Interviewer: The target is L-rhamnose mutarotase from an Acidobacteriota bacterium: MRQAFILTIRPGMEERYRETHRAVWPELIVEASRAGIRNHSSFVNGRTVFVYVEADNIDEANEKLMQVPIKLRWNKFMEDILEPGSTPLEEVFHMD

The starting binder is an antibody Fv: VH: QVQLLESGAVLARPGTSVKISCKASGFDFTKFLMHWVKQRPGQGLEWIGGNYLGNGMTMYDPKFQGRVTITADTSTSTVFMELSSLRSEDTAVYYCARSDYLGLDYWGQGTLVTVSS VL: DIQMTQSPSSLSASVGDRVTITCKASQDIVELLSWYQQKPEKAPKSLIYYADELRDGVPSRFSGSGSGTDYTLTISSLQPEDFATYYCLQSMSLPATFGGGTKVEIK

Backbone model:
């Protein structure tokens, strides 16, 4: 399954977002993979972030990951960088 | 029970290579970040690198990149660290360790590598 | 690289003393810090992760605290088996980095 959504960076935090994502915490990457997340990419233009994620079951993977302490610490860490909320995107084309 | 069993001590000459093994038992090592840590005689701990087979991630401290290669064999549940172009300052105990969250919760017994001419 | 400055490098103490060891990070590590105990010729043993979470089986006289750049390991009442070298480790950013160690010796 594939999922995409948009996040918004808080004004003035554009470089901070890039800095934190050039060095995502290694154990967060491991825990995301253990939860079933594959192919997580973030693309940035200005204050707009496009996120793309793959998993066999997106809802199940997200549910597992939200029970992992390092993910909760990451989410709190990002509160000063990202505006709350996300905008879901509809998949309109896919090619293997 | 979780165990990490490292290969035996090595006496090596300068300029050669050594490959140390770390056999994991009691857990699926492909689900954990595995680390290598160096300790010179009478000195502190130094992180070398690690790998996570779940997504194929391999990481090195830049100070060791180019001389250290970390690999694994899933059929034997074994992680390897190869150190090339050995020098006298490579004389150390080399530990493998497992990550649990952010802690290195289980450690191998250490492999002494002695580099002498 | 994130540097971890651990102090003191050594200390002498008596059984029953309260011991405090500090680690300072060169930047905010968001409590992604662990503490280890190492006895001579032995592998390190994990004591604390996430700055203040005690590993199962570690005695309650050990505690961790801190935030941002400043972290502390405390032994509330030193026991004979606590004479060892202690290390902190940050694993927020690669390369992961250890503090220089604190040797706790018998006075």
């Amino acid at each position: 399954m594939r999922q995409a959504f948009i996040l918004t960076i808080r004004p003035g935090m554009e470089e901070r977002y890039r800095e934190t994502h050039r060095a995502v915490w290694p154990e967060l990457i491991v825990e995301a993979s253990r939860a079933g997340i594959r192919n997580h990419s973030s693309f940035v233009n200005g204050r707009t972030v496009f996120v793309y994620v793959e998993a066999d079951n997106i809802d199940e993977a997200n549910e597992k990951l939200m029970q992992v302490p390092i993910k909760l610490r990451w989410n709190k860490f990002m509160e000063d960088i990202l505006e709350p909320g996300s905008t879901p995107l509809e998949e309109v084309f896919h090619m293997d | 029970q979780v165990q990490l069993l490292e290969s035996g001590a090595v006496l090596a000459r300068p300029g050669t290579s050594v490959k140390i093994s770390c056999k994991a038992s009691g857990f699926d090592f492909t689900k954990f970040l595995m680390h290598w840590v160096k300790q010179r005689p009478g000195q502190g701990l130094e992180w070398i690198g690690g790998n996570y087979l779940g997504n194929g991630m391999t990481m090195y401290d830049p100070k060791f990149q180019g001389r250290v290669t970390i690999t694994a064999d899933t059929s034997t549940s074994t992680v390897f660290m190869e150190l090339s172009s050995l020098r006298s300052e490579d004389t150390a105990v080399y530990y493998c360790a497992r990550s649990d969250y952010l802690g290195l919760d289980y450690w191998g017994q250490g492999t002494l590598v002695t580099v002498s001419s | 690289d994130i540097q971890m400055t651990q102090s003191p490098s050594s200390l002498s103490a008596s059984v029953g003393d309260r011991v405090t060891i500090t680690c300072k990070a060169s930047q905010d590590i968001v409590e992604l810090l662990s503490w280890y105990q190492q006895k001579p010729e032995k592998a390190p043993k994990s004591l604390i992760y996430y700055a203040d979470e005690l590993r199962d089986g570690v005695p309650s006289r050990f505690s961790g605290s801190g935030s941002g750049t400043d972290y502390t390991l405390t032994i509330s009442s030193l026991q004979p088996e606590d004479f060892a070298t202690y290390y902190c480790l940050q694993s927020m950013s690669l390369p992961a980095t250890f503090g220089g160690g604190t040797k706790v010796e018998i006075k």

Where do they meet?

Designer: On a largely helical surface spanning W25 to R34 and V68 to F77. Numbering runs sequentially along each chain, H: and L: mark the heavy and light chains, and unprefixed residues are the target's. The heavy chain covers E27, I29, V30 and S33, the light chain covers W25, P26, P69, R73 and F77, and both reach I70. All structures and outcomes here are computed, so real binding may differ.

Interviewer: I'm tempted to drop H:Y52→P with H:L102→E. Would I miss a better binder?

Designer: No, drop it; predicted binding falls sharply. H:Y52 normally lies against V30 and S33 and hydrogen-bonds to S33, which proline's side chain cannot do. Glutamate would replace a leucine touching I70 and the acidic E27. Either could explain why the model cannot place this antibody reliably.

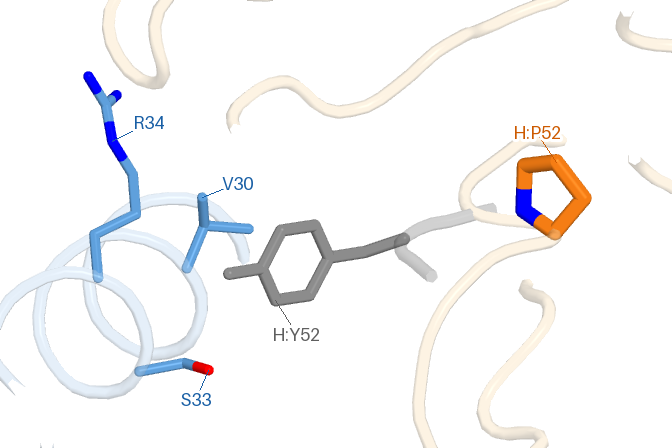
H:Y52→P laid onto the earlier pose near V30, S33 and R34, with the old side chain gray, the new orange and target residues blue. These views use one predicted model apiece and draw its polar contacts as dashes; the text counts only contacts that most of the models share.

Interviewer: Can H:H35→N with L:M92→F be regarded as beneficial?

Designer: No, it is predicted to be very detrimental. H:H35 only grazes E27, while L:M92 rests on W25. A rigid ring may fit there less well than flexible methionine, but the docking is too uncertain to tell.

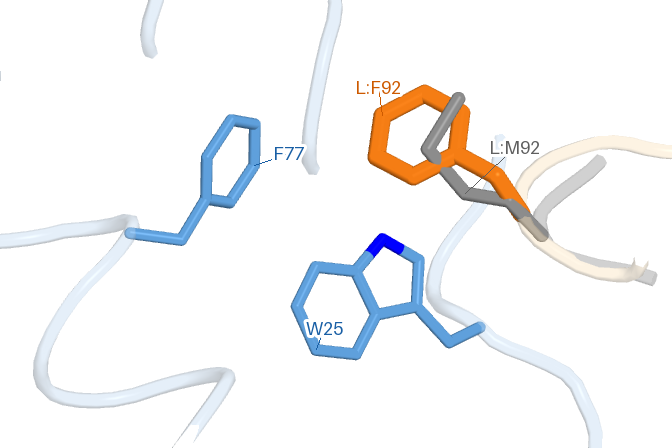
L:M92→F with the target's W25 and F77.

Interviewer: Is H:L33→A with L:M92→Q an upgrade?

Designer: No, it's a large predicted downgrade, with no dependable pose. Alanine shortens the side chain covering V30, and glutamine puts a polar amide by W25, so both plausibly remove hydrophobic contact.

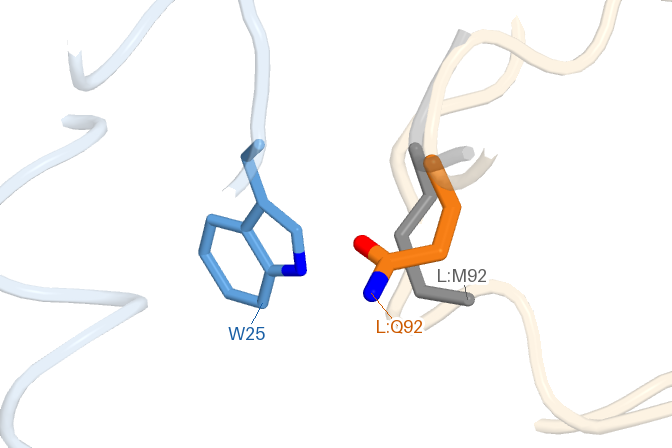
L:M92→Q overlaid on the earlier pose beside W25.

Interviewer: Does H:Y52→W with L:S91→W reduce affinity?

Designer: Yes, greatly, in the prediction. Tryptophan lacks the hydroxyl that tyrosine can offer S33, and L:S91, which just brushes P26, becomes far larger. Crowding is possible, though no trustworthy complex emerges to show it.

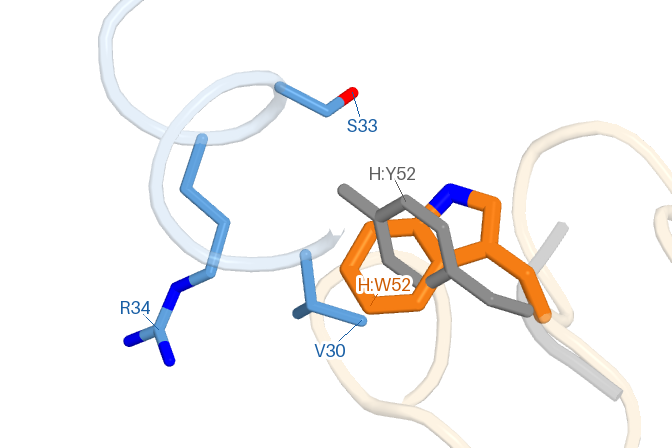
H:Y52→W overlaid on the earlier pose near V30, S33 and R34.

Interviewer: How would H:G54→S with L:L32→I change the interaction?

Designer: It is expected to weaken it severely, leaving the placement unresolved. H:G54 sits at the edge of S33, and L:L32 leans on W25. Losing glycine's backbone freedom or moving leucine's branch point might disturb the fit, but the contacts don't explain so large a loss.

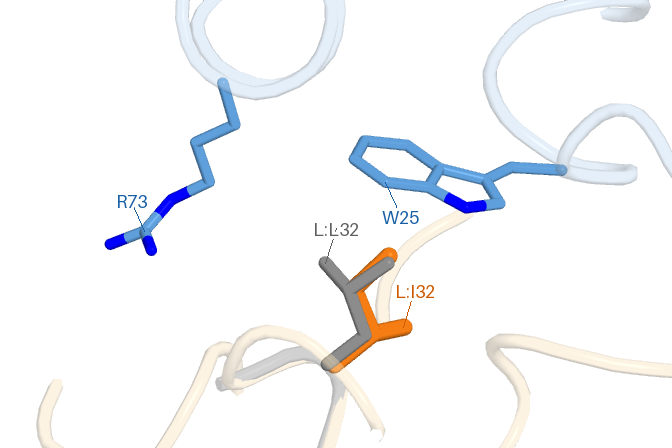
L:L32→I overlaid on the earlier pose near W25 and R73.

Interviewer: How would binding shift with H:Y52→W and L:L94→F?

Designer: It would likely weaken a great deal, again without a reliable pose. Phenylalanine enlarges the side chain touching P26. Both designs containing H:W52 fare badly, which casts suspicion on it without isolating it.

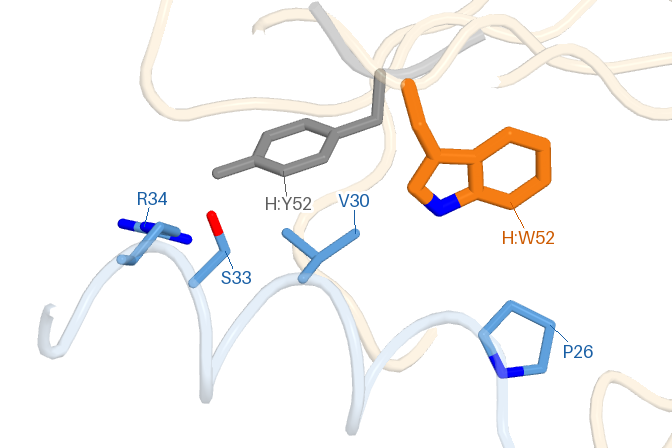
H:Y52→W overlaid on the earlier pose near P26, V30, S33 and R34.

Interviewer: Would dropping H:M57→L with H:L102→Y mean missing a better binder?

Designer: No, computed binding declines steeply. H:M57 contacts I29, and H:L102 lies against E27 and I70. A shorter reach at the first or excess bulk at the second could matter, but the model settles on no clear arrangement.

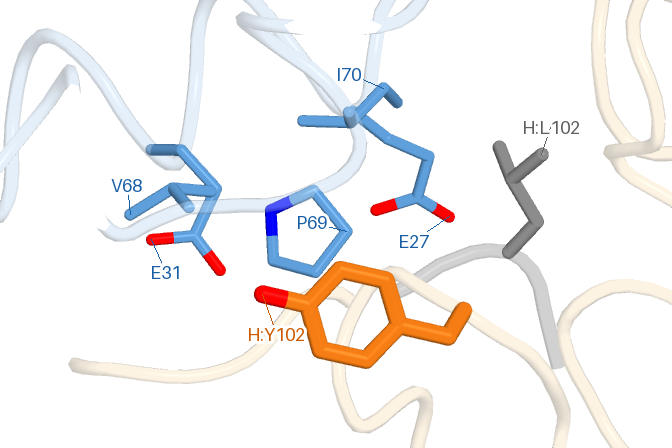
H:L102→Y with E27, E31, V68, P69 and I70.

Interviewer: Is H:Y101→D with L:S93→A beneficial?

Designer: Yes, it is predicted to be, and this design becomes the current lead. The tyrosine only skims E27, E31, V68 and P69, whereas aspartate settles against E31 and I70. Closer packing may outweigh the like charge of E31. Neither L:S93 nor L:A93 holds a steady target contact, though an indirect contribution remains possible.

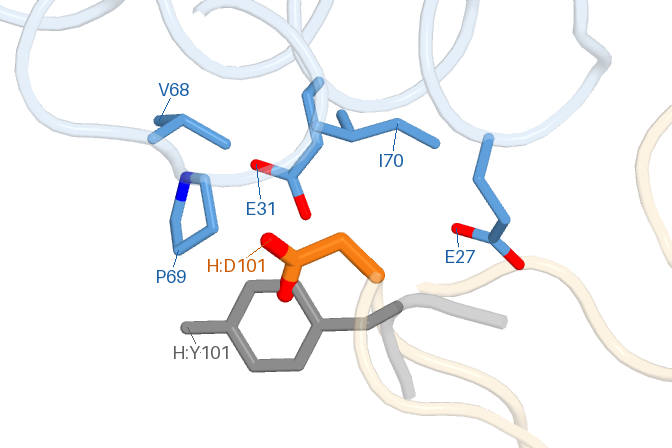
H:Y101→D with E27, E31, V68, P69 and I70.

Interviewer: Is H:K31→E with H:L102→S an upgrade over the current lead?

Designer: Yes, a predicted upgrade, and both mutations carry forward. H:E31 keeps the backbone hydrogen bond to R34 and removes a positive charge near that arginine, which may help. H:L102 has no steady contact in the previous lead, while serine nestles against E27. Elsewhere, L:L32 gains I70, L:Y50 loses its bond to the I70 backbone, and the like-charge encounter with the target's E31 passes from H:D101 to H:D100.

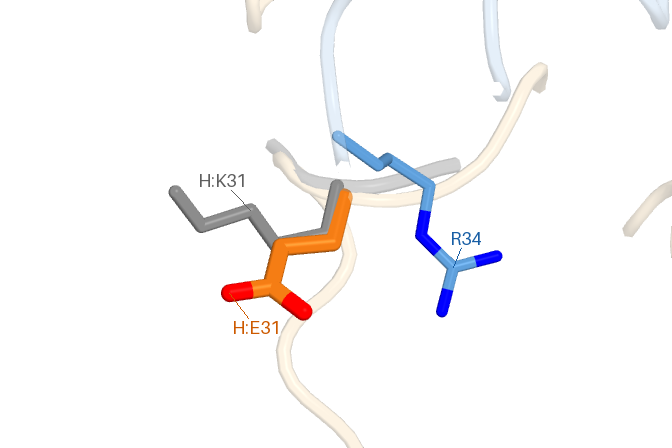
H:K31→E beside the target's R34.

Interviewer: Does H:Y52→D with L:M92→K reduce affinity?

Designer: Yes, predicted affinity drops sharply, and the docking becomes unreliable. Charged groups replace the side chains covering V30 and W25, and burying a charge against nonpolar surface is generally costly.

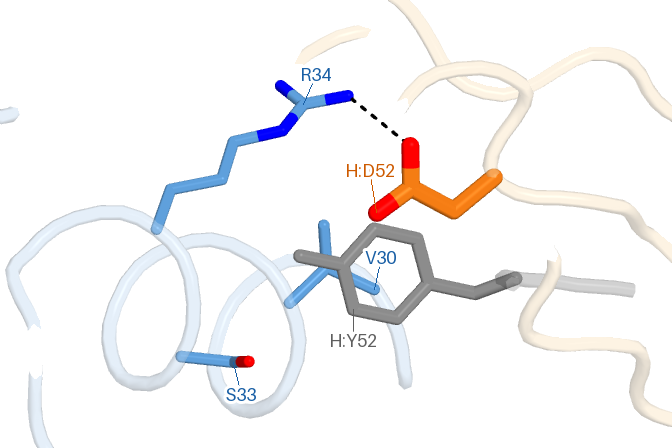
H:Y52→D with V30, S33 and R34.

Interviewer: How would L:E31→N with L:L32→R change the interaction?

Designer: The model expects it to weaken. Asparagine loses L:E31's faint touch on R73. Arginine keeps W25 and forms a salt bridge with E27, but gives up I70, and H:S99 loses its hydrogen bond to E27. Even with another new salt bridge, from H:E31 to R34, the added charge pairs apparently don't repay the losses.

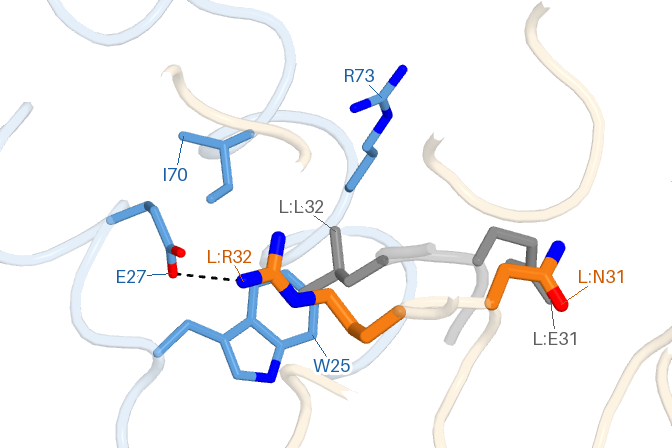
L:L32→R and L:E31→N with W25, E27, I70 and R73.

Interviewer: How would binding shift with H:F32→Y and L:V30→P?

Designer: It would probably not shift, so the current lead stays. Proline covers W25 and F77 as valine does, suggesting that either compact nonpolar residue serves. Tyrosine makes less contact with R34 than phenylalanine, and H:S102 slips off E27, with little net effect.

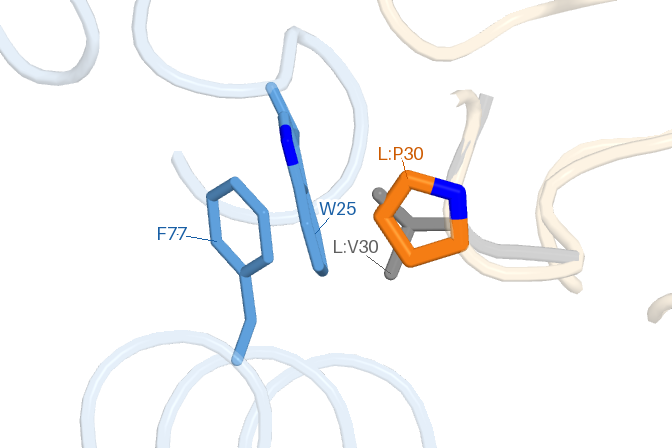
L:V30→P with W25 and F77.

Interviewer: Would I miss a better binder by dropping H:D100→E with L:L94→Y?

Designer: No, it is predicted to bind about the same. H:D100 sits near the acidic E27 and E31, whereas the longer glutamate forms a salt bridge with R34. Tyrosine keeps P26 and adds a hydrogen bond to E27. L:Y50 loses its packing against I70, however, which may cancel those gains.

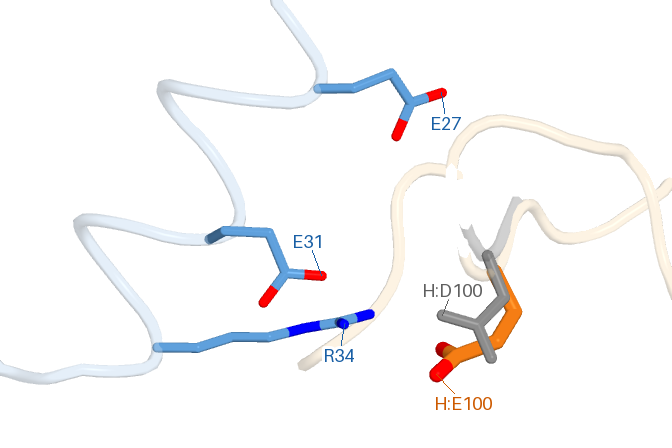
H:D100→E with the target's E27, E31 and R34.

Interviewer: Can H:Y52→V with L:M92→G be regarded as beneficial?

Designer: No, the model finds it highly detrimental and gives no credible pose. Valine lacks tyrosine's reach and cannot bond to S33 through its side chain, and glycine leaves nothing to cover W25.

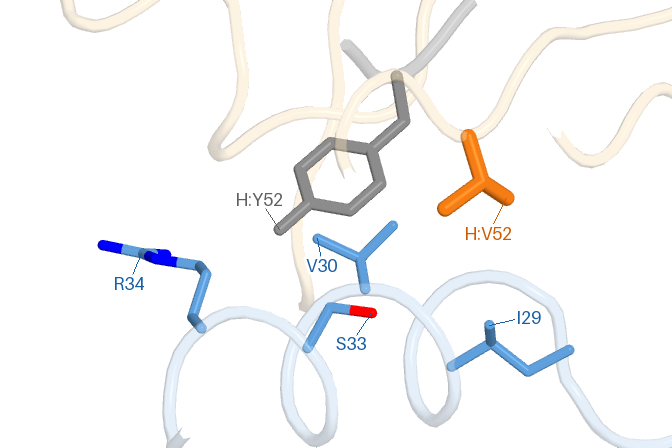
H:Y52→V with I29, V30, S33 and R34.

Interviewer: Is H:Y52→I with L:Y50→I an upgrade?

Designer: No, it's a major computed downgrade, with the complex left uncertain. Besides H:Y52's contacts, it puts at risk L:Y50's spread across P69, I70 and R73. Hydrophobicity alone seems insufficient at one or both positions.

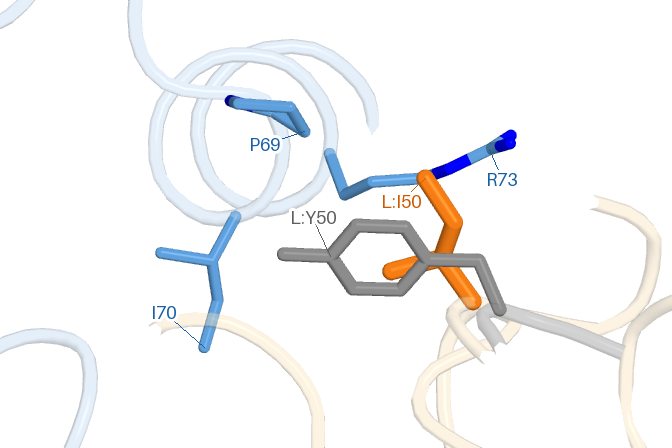
L:Y50→I with P69, I70 and R73.

Interviewer: Does H:E31→G with H:L33→I reduce affinity?

Designer: Yes, the predicted reduction is large. Yet glycine retains the backbone bond to R34, isoleucine keeps V30 and adds P26, and L:E31 gains a salt bridge with R73. L:Y50 does lose its packing on I70, but these contacts don't account for the size of the drop.

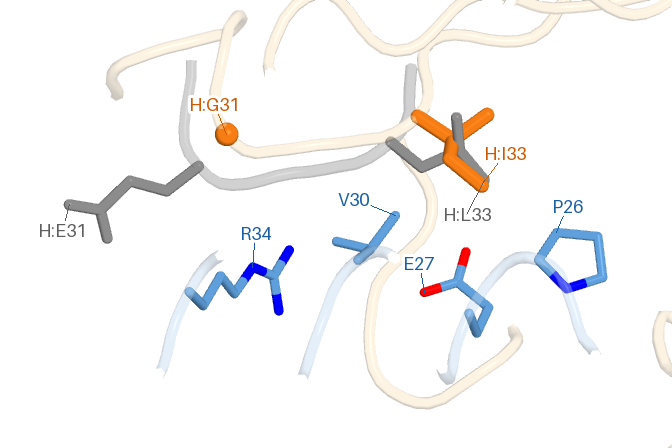
H:L33→I and H:E31→G with P26, E27, V30 and R34.

Interviewer: How would L:S91→F with L:L94→V change the interaction?

Designer: It is predicted to strengthen it, making this design the current lead. Serine hardly reaches P26, while phenylalanine lies against both P26 and E27, plausibly filling spare room. The smaller valine withdraws from P26 as H:M59 gains contact there. H:D101 returns to the target's E31, and H:S102 leaves E27. The mutations come together, so neither gets sole credit.

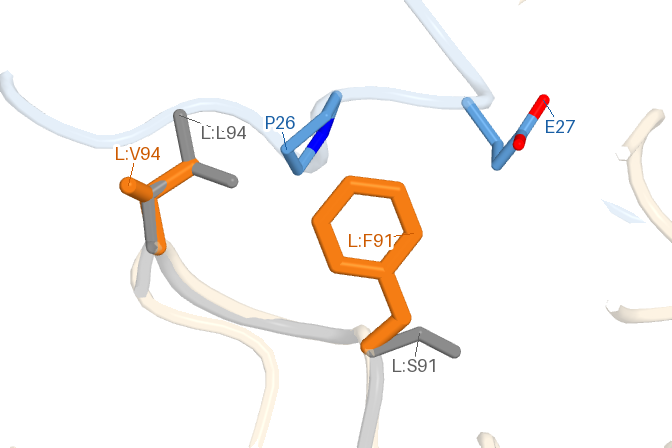
L:S91→F and L:L94→V with P26 and E27.

Interviewer: How would binding shift with H:Y52→N and L:F91→Y?

Designer: It would likely weaken greatly. Asparagine only brushes I29 and V30 and loses the S33 hydrogen bond, while L:Y91 keeps E27 but loses P26. New bonds from H:D101 to the target's E31 and from L:E31 to R73 apparently cannot replace those contacts.

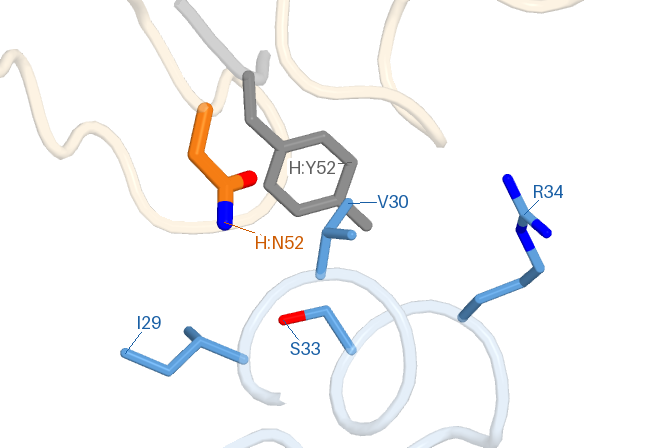
H:Y52→N with I29, V30, S33 and R34.

Interviewer: Which design comes out best overall?

Designer: The one carrying H:K31→E, H:Y101→D, H:L102→S, L:S91→F, L:S93→A and L:L94→V. It is predicted to bind far better than the start, with a confidently modelled interface: VH: QVQLLESGAVLARPGTSVKISCKASGFDFTEFLMHWVKQRPGQGLEWIGGNYLGNGMTMYDPKFQGRVTITADTSTSTVFMELSSLRSEDTAVYYCARSDDSGLDYWGQGTLVTVSS VL: DIQMTQSPSSLSASVGDRVTITCKASQDIVELLSWYQQKPEKAPKSLIYYADELRDGVPSRFSGSGSGTDYTLTISSLQPEDFATYYCLQFMAVPATFGGGTKVEIK

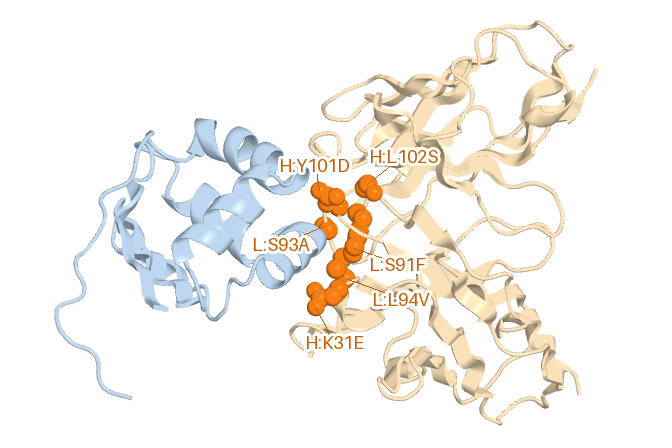
The whole final complex, with the target pale blue, the binder pale orange and side chains that differ from the start as orange spheres.

Interviewer: What does this target want from a binder?

Designer: The predictions favor nonpolar cover for its exposed hydrophobic residues: L:V30, L:L32 and L:M92 around W25, L:F91 and H:M59 at P26, and H:L33 at V30. They favor tyrosine at H:52, against V30 and bonded to S33, and at L:50, across P69, I70 and R73. Small polar residues suit the third heavy-chain loop, where H:S99 bonds to E27 and H:D101 to the I70 backbone, while H:E31 holds R34 through a backbone bond.

They argue against replacing H:Y52 or L:M92, since every design doing so fares far worse, although always alongside a second mutation. L:30 and L:94 appear more tolerant. Avoid trading packing for salt bridges or extra hydrogen bonds, because no design making that trade improves predicted binding.